Side-chain substitutions in a minibinder for a DUF559 protein

The target is a DUF559 domain-containing protein from Erythrobacteraceae.

Target sequence: MADPQTLLWQHLKDTPKGLQFVRDHEAGGFVLPLYCAEAHLAIEVDDDPFKPKNDSERERWQEQHRVDIMQVPPSHVLRNASEVAAAILDIAGRRKERFAKIG

Starting binder sequence: HAFFEINGIPAYARPGLIVLLVTDDKEVMRKVFERMRKDAGILDIMVNDEKFSPYHSFVVLKKDAKAAAKVIKEVLEEEKKKKQ

This is the structural model for those sequences.
């Protein structure tokens, strides 16, 4: 059985709805697991969205590039990855429109 | 963009899912998350921290939306009382 992130990637990899995601994007000395630059959105498969990360370099990069993180539970991905992907694509699409208006 | 409210919490629908919009600091959002899981037994919670929007959102299964909105309302009312 593929891990949850790899399973989710199968639903995001072919530019669905015109939204281009990349895997393991290198950003200033750290890695964004799933990332859509036009939406300013990264995705983490994580059971605890509020755990301390103690990663000020990542936080600084996110502030400078105005990137937010959406955290999704691994059990939900394993049970219904297409449903999780649909939520991601809706949010990413809304964000892409918002950031396109800013320029 | 058809917004509605569940127990006074702004929301919108996706197939099988409800997006609940909450505006508060990260500590309050952590409390909401923990109560959704521990008190209401809601396990399928996606969290979108829209730092560059004033909203934090929780995405839950449609069946969990009413319980989730109740938790949000209770926590927000508790935090409001602390500020009085």
């Amino acid at each position: 059985m593929a891990d949850p992130q790899t399973l989710l990637w199968q639903h995001l990899k072919d530019t669905p709805k015109g939204l281009q995601f990349v895997r393991d994007h290198e950003a200033g000395g750290f890695v964004l697991p799933l990332y859509c630059a036009e939406a300013h959105l990264a995705i983490e498969v994580d059971d605890d969205p509020f755990k301390p990360k103690n990663d000020s370099e990542r936080e600084r990069w996110q502030e400078q590039h105005r990137v937010d993180i959406m955290q999704v539970p691994p059990s939900h991905v394993l049970r219904n990855a297409s449903e999780v992907a649909a939520a991601i694509l809706d949010i990413a699409g809304r964000r892409k429109e918002r950031f396109a208006k800013i320029g | 963009h058809a917004f509605f409210e569940i127990n006074g919490i702004p929301a919108y629908a996706r197939p099988g899912l409800i997006v609940l919009l909450v505006t508060d600091d990260k500590e309050v959002m952590r409390k909401v998350f923990e109560r959704m899981r521990k008190d209401a037994g809601i396990l399928d919670i996606m969290v979108n921290d829209e730092k560059f929007s004033p909203y934090h959102s929780f995405v839950v299964l449609k069946k969990d939306a009413k319980a989730a909105a109740k938790v949000i309302k209770e926590v927000l009312e508790e935090e409001k009382k602390k500020k009085q």

Every gain, loss or lack of change described here, like every structure, is a computed estimate and not a measurement.

Round 1 changes binder Asn48 to Tyr in strand 4 and Leu61 to Pro in strand 5. Asn48 rests against target Ile91, while Leu61 only grazes target His76, Arg79 and Glu83. Introducing the pair increases predicted affinity. Tyr48 contacts target Met70, Ile91 and Arg95 and hydrogen-bonds to Arg95, whereas Pro61 makes no lasting contact. The ring's wider coverage is the likely benefit, although neither substitution is tested alone. This variant becomes the template, the best design so far, on which further substitutions are made.

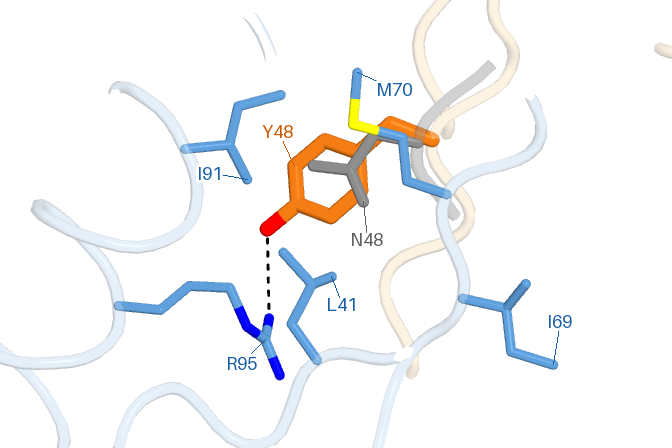
Binder Asn48 to Tyr near target Met70, Ile91 and Arg95, with the old side chain gray, the new one orange and target residues blue. Each close-up shows one of several predicted models, with close polar atoms joined by dashes; only those that persist from model to model count as bonds in the text.

Round 2 changes binder Asp49 to Phe. The aspartate, in strand 4, meets the target through a backbone hydrogen bond with Ile69. For this variant, computed affinity rises relative to the template. Phe49 keeps the bond and lays its ring against target Pro49 and Phe50, a nonpolar patch that probably suits an aromatic group better than a carboxylate. The substitution is carried forward.

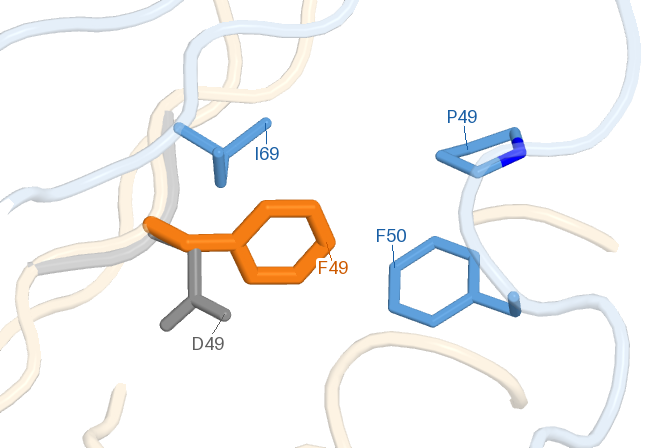
Binder Asp49 to Phe, with target Pro49, Phe50 and Ile69.

Round 3 changes binder Arg30 to Ile in helix 1, where the arginine lies against target Phe50. With this substitution made, the template is predicted to remain the better binder. Ile30 still touches Phe50, so the contacts do not explain the loss, and Arg30 stays.

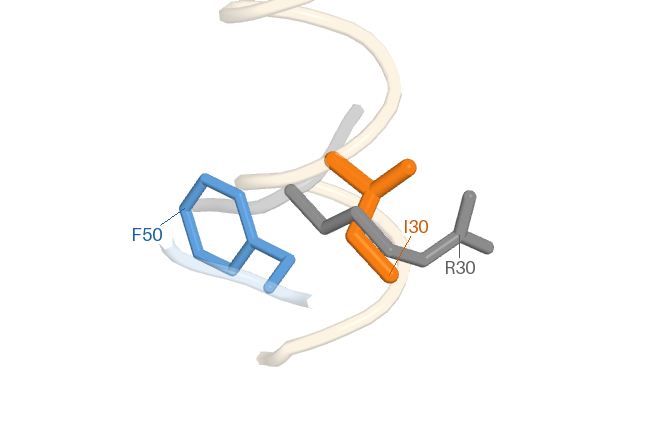
Binder Arg30 to Ile, beside target Phe50.

Round 4 changes binder Tyr48 to Asp, replacing a ring that contacts target Ile91 and Arg95 and hydrogen-bonds to the latter. In the prediction, this seems to disfavor complex formation. Asp48 still touches Ile91 and forms a salt bridge with Arg95, which now also pairs with binder Glu50. Charge pairing apparently cannot make up for the lost ring, perhaps because a carboxylate covers less surface and is costly to withdraw from water. Tyr48 is retained.

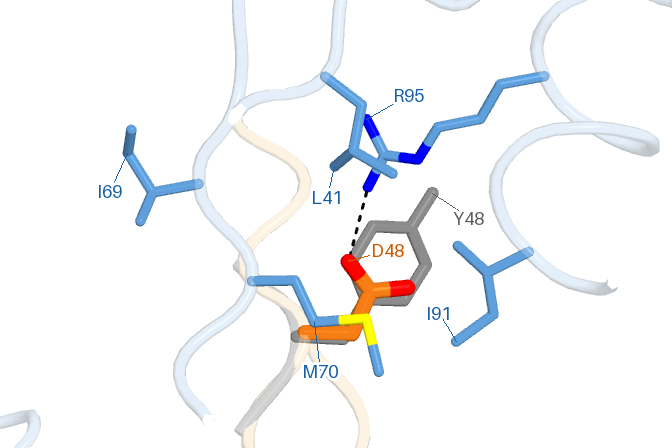
Binder Tyr48 to Asp, with target Met70, Ile91 and Arg95.

Round 5 combines binder Phe33 to Leu in helix 1 with Leu43 to Ile in a loop. Phe33 sits against target Pro49 and Phe50, and Leu43 brushes target Pro73. Modelled affinity for the target worsens. Leu33 keeps both partners, and Ile43 now meets target Arg79. Leucine may fit the proline and phenylalanine rings less well than an aromatic side chain does, but either substitution could be responsible. Neither is kept.

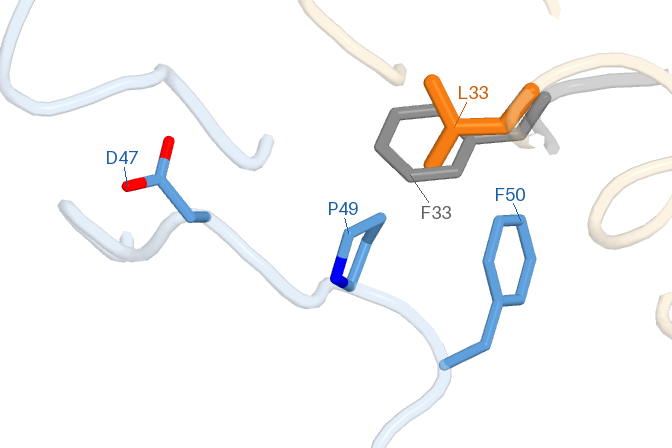
Binder Phe33 to Leu, with target Asp47, Pro49 and Phe50.

Round 6 changes binder Arg14 to Val in strand 2. The arginine lies against target Asp90 and forms a salt bridge with it. The substitution seems to help predicted binding. Val14 contacts target Ala87 and Asp90, binder Pro15 settles against target Ala86 and Asp90, and the backbone of binder Ala13 hydrogen-bonds to target Arg94. A compact side chain may let this segment approach the target helix, outweighing the loss of both the salt bridge and the contacts of binder Met46 with target Met70, Val84 and Ala87. Val14 joins the template.

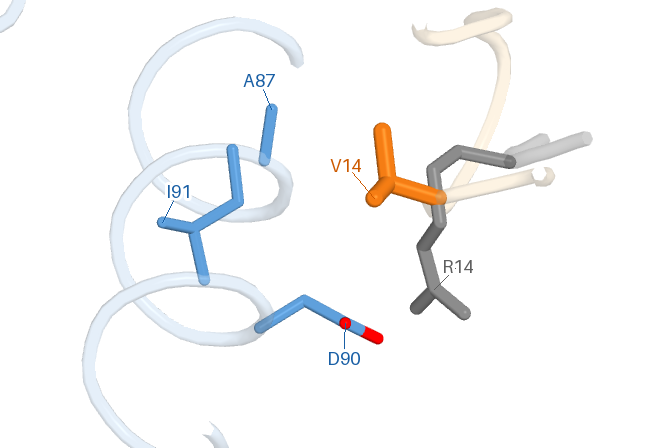
Binder Arg14 to Val, with target Ala87, Asp90 and Ile91.

Round 7 changes binder Asp44 to Ile. This loop aspartate touches target His76 and forms a salt bridge with target Arg79. Introducing isoleucine greatly decreases predicted affinity. Ile44 only skims target Pro73, and binder Leu17 also loses contact with His76. The charge pair probably anchors the loop in a way that a hydrocarbon side chain cannot, and the template keeps Asp44.

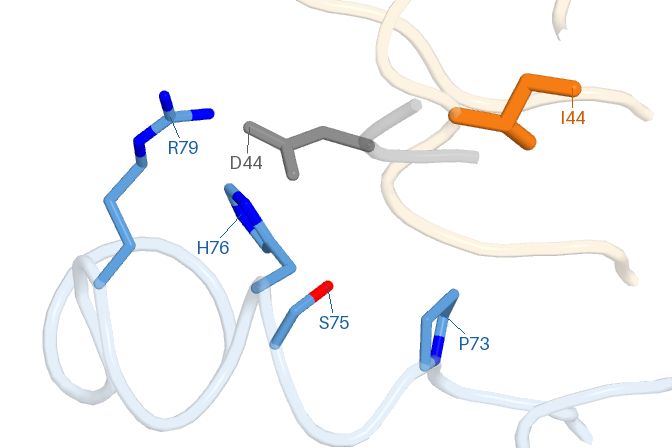
Binder Asp44 to Ile, with target Pro73, His76 and Arg79.

Round 8 changes binder Ile45 to Tyr, at a loop position in marginal contact with target Gln71 and Pro73. For this variant, expected affinity falls. Tyr45 rests against Pro73, and binder Met46 regains target Met70 and Val84. These added contacts do not account for the decline, and Ile45 remains.

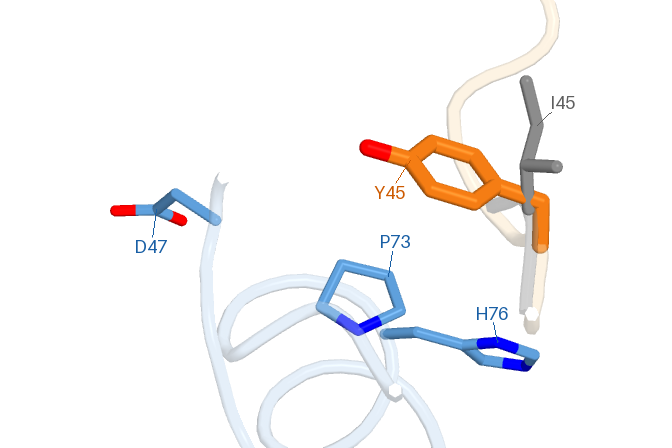
Binder Ile45 to Tyr, with target Asp47, Pro73 and His76.

Round 9 pairs binder Tyr48 to Arg with Glu50 to Leu. Tyr48 contacts target Met70, Ile91 and Arg95, while the loop residue Glu50 lies against the like-charged target Asp68 and forms a salt bridge with target Arg98. If both substitutions are made, the template is expected to be by far the better binder. Arg48 retains Met70 and Ile91 but trades the hydrogen bond to Arg95 for a close approach of positive charges. Leu50 touches Asp68 and has no salt bridge. Repulsion and lost charge pairing may both contribute, and the pair is dropped.

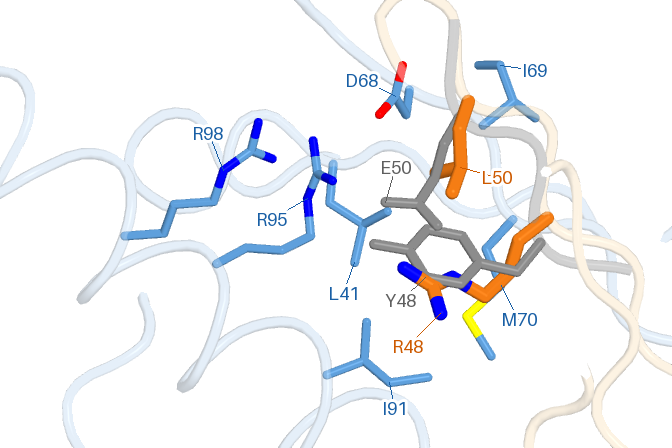
Binder Tyr48 to Arg and Glu50 to Leu, with target Asp68, Met70, Ile91, Arg95 and Arg98.

Round 10 changes binder Met29 to Ile and Glu50 to Lys. Met29, in helix 1, touches target Phe50, and Glu50 pairs with target Arg98 while touching target Asp68. Relative to the template, the combination is computed to disfavor complex formation strongly. Ile29 still reaches Phe50, but Lys50 finds no stable partner, and binder Tyr48 loses its hydrogen bond to target Arg95. Both variants lacking Glu50 fare much worse, which suggests that an acid suits this arginine-rich site, though neither isolates the effect. The template is unchanged.

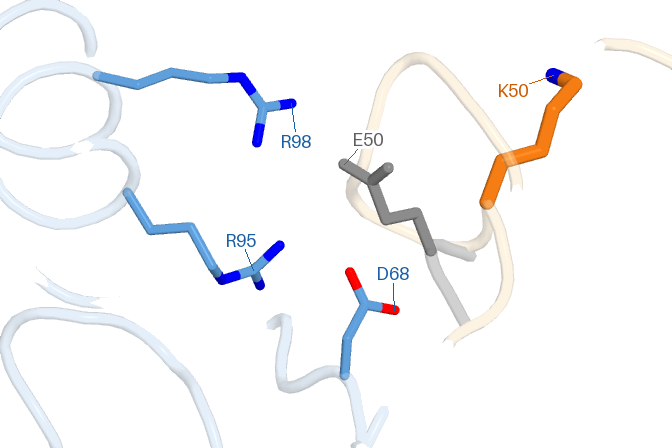
Binder Glu50 to Lys, with target Asp68, Arg95 and Arg98.

Round 11 changes binder Val47 to Ile in strand 4. The valine contacts target Pro49 and Phe50 and shares a backbone hydrogen bond with target Gln71. Predicted affinity is roughly maintained. Ile47 makes the same interactions, so the extra carbon appears to be accommodated without benefit. Val47 stays.

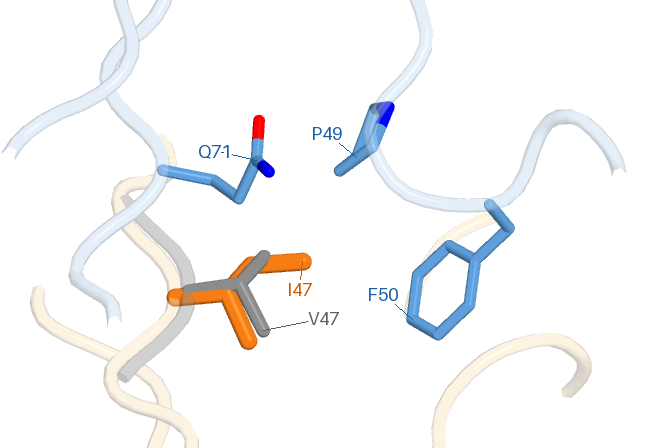
Binder Val47 to Ile, with target Pro49, Phe50 and Gln71.

Round 12 changes binder Tyr48 to Trp. The tyrosine lies across target Met70, Ile91 and Arg95 and hydrogen-bonds to the arginine. The substitution seems to hurt modelled binding. Trp48 touches the same residues but lacks the hydrogen bond. Tyrosine, which is kept, probably does best among the residues tried here because it combines an aromatic surface with a hydroxyl able to accept a bond from arginine.

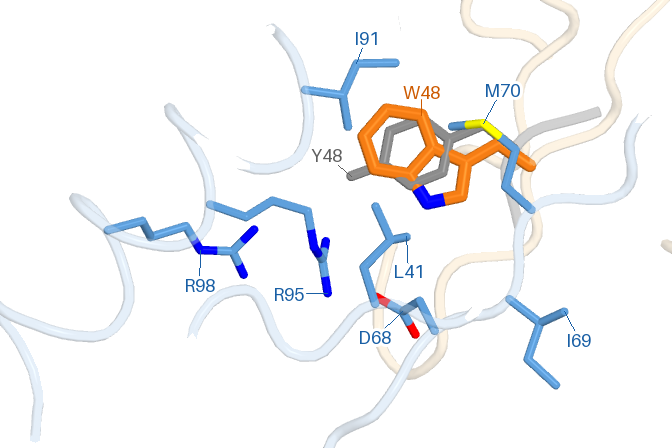
Binder Tyr48 to Trp, with target Met70, Ile91 and Arg95.

Round 13 combines binder Tyr12 to Lys with Asp44 to Ile. Tyr12, in strand 2, leans on target Arg94, and Asp44 engages target His76 and Arg79. Introducing both sharply decreases computed affinity. Lys12 hardly reaches Arg94, while Ile44 has a backbone hydrogen bond to His76 but no salt bridge. Since Ile44 alone causes a large loss in round 7, it may suffice here, leaving the effect of Lys12 uncertain. Neither is adopted.

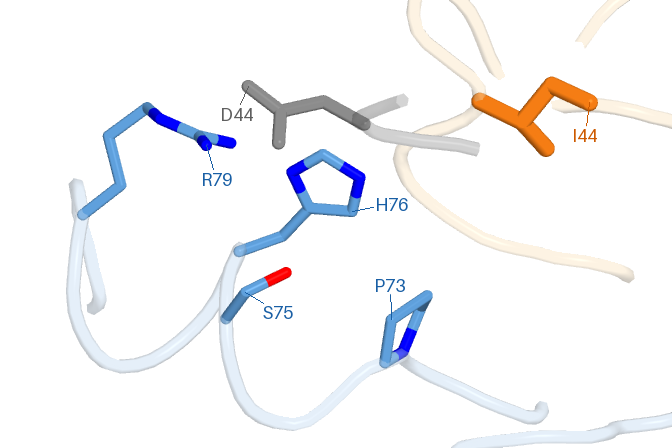
Binder Asp44 to Ile, with target Pro73, Ser75, His76 and Arg79.

Round 14 changes binder Leu17 to Tyr in strand 3 and Val28 to Ile in helix 1. Leu17 touches target His76 and Glu83, whereas Val28 has no persistent partner on the target. For this variant, predicted affinity stays about level. Tyr17 keeps both contacts, hydrogen-bonds to His76 and reaches target Ala87, while Ile28 remains unengaged. Binder Tyr48 loses target Met70, so gains and losses may cancel. The template stands.

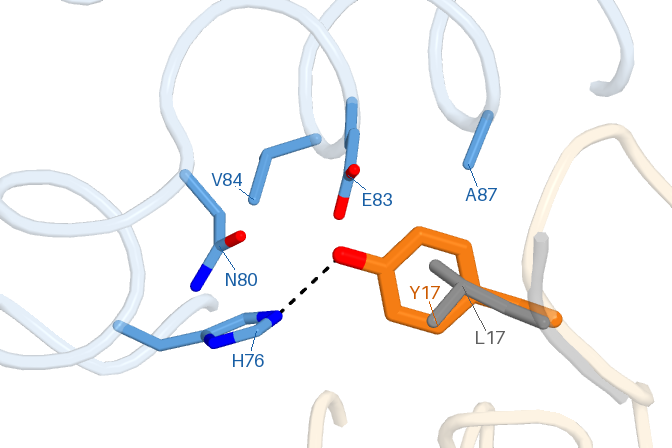
Binder Leu17 to Tyr, with target His76, Glu83 and Ala87.

Round 15 changes binder Met46 to Leu in strand 4, where the methionine contacts target Val72. The resulting variant is expected roughly to match the template as a binder. Leu46 touches target Val72 and Pro73, suggesting that either nonpolar side chain can serve. Met46 is retained.

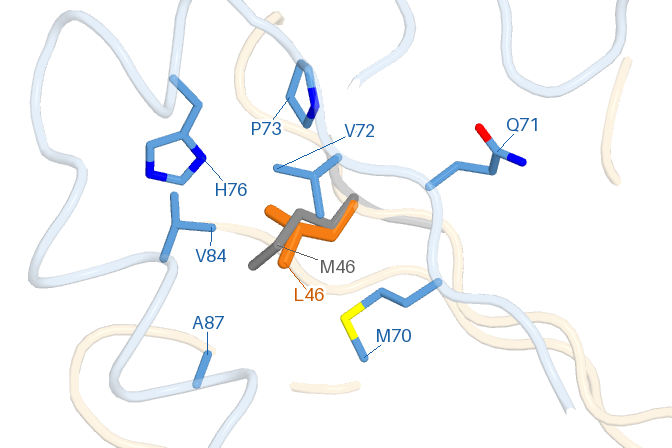
Binder Met46 to Leu, with target Met70, Val72, Pro73 and Val84.

Round 16 pairs binder His1 to Trp with Asp44 to Phe. The terminal histidine touches and hydrogen-bonds to target Arg94, and Asp44 lies against target His76 while pairing with target Arg79. In the prediction, the pair seems to disfavor complex formation severely. Trp1 shifts to target Arg98. Phe44 contacts target His76 and Val84, with a backbone hydrogen bond to His76, but the salt bridge is gone and binder Leu17 again leaves His76. This fits a need for the acid at position 44, although Trp1 may share in the loss. Both are discarded.

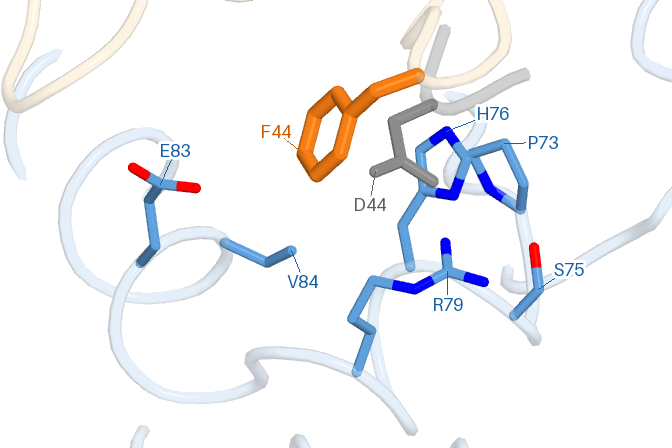
Binder Asp44 to Phe, with target His76, Arg79 and Val84.

Round 17 changes binder Gly16 to Pro, at a loop position that only just reaches target Glu83. The substitution seems to matter little for predicted binding. Pro16 rests against Glu83, but binder Pro15 loses target Ala86 and Asp90, so one set of contacts probably offsets the other. Gly16 stays.

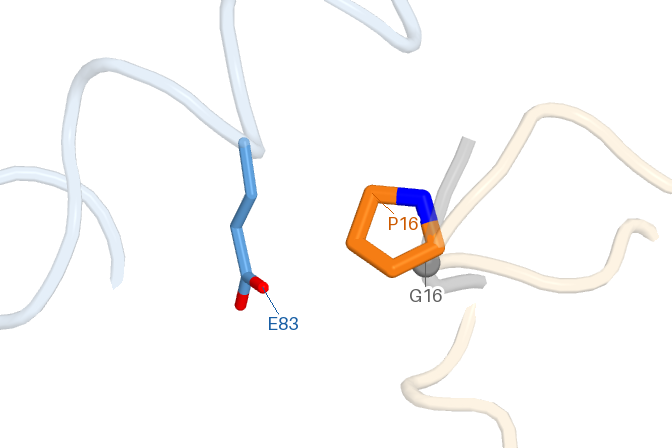
Binder Gly16 to Pro, beside target Glu83.

The best design overall is the template formed in round 6. It carries Arg14 to Val, Asn48 to Tyr, Asp49 to Phe and Leu61 to Pro, is predicted to bind far better than the starting design, and has a confidently modelled interface.

Final binder sequence: HAFFEINGIPAYAVPGLIVLLVTDDKEVMRKVFERMRKDAGILDIMVYFEKFSPYHSFVVPKKDAKAAAKVIKEVLEEEKKKKQ

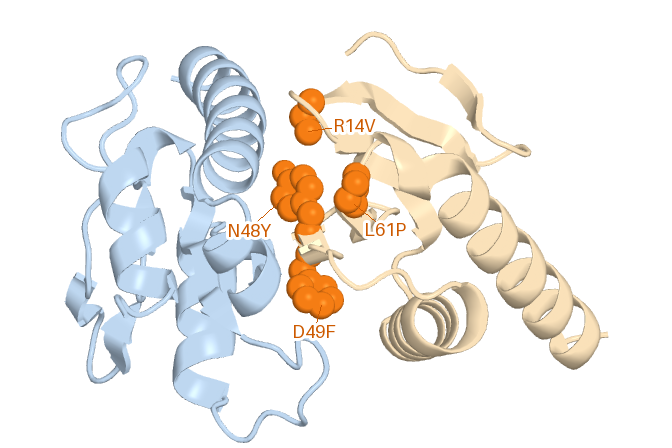
The final complex, with the target pale blue, the binder pale orange and the side chains that differ from the start as orange spheres.

The predictions favor a binder whose strand 4 pairs, through the backbone at positions 47 and 49, with target Gln71 and Ile69. They prefer tyrosine at binder position 48, to cover target Met70 and Ile91 and hydrogen-bond to target Arg95. Phenylalanine at binder position 49 joins binder Met29, Arg30, Phe33 and Val47 around target Pro49 and Phe50, and a compact valine at binder position 14 suits the target helix near Ala87 and Asp90. An acid is strongly favored at binder position 44, opposite target Arg79, and probably at position 50, opposite target Arg98.

Conservative nonpolar exchanges at binder positions 46 and 47 are predicted to be tolerated, as are proline at 16 and the pairing of Tyr17 with Ile28. The predictions argue against a nonpolar residue at 44, aspartate or tryptophan at 48, isoleucine at 30 and tyrosine at 45. On the weaker evidence of paired substitutions, they also discourage positive charge at binder positions 48 and 50, near the target's arginines.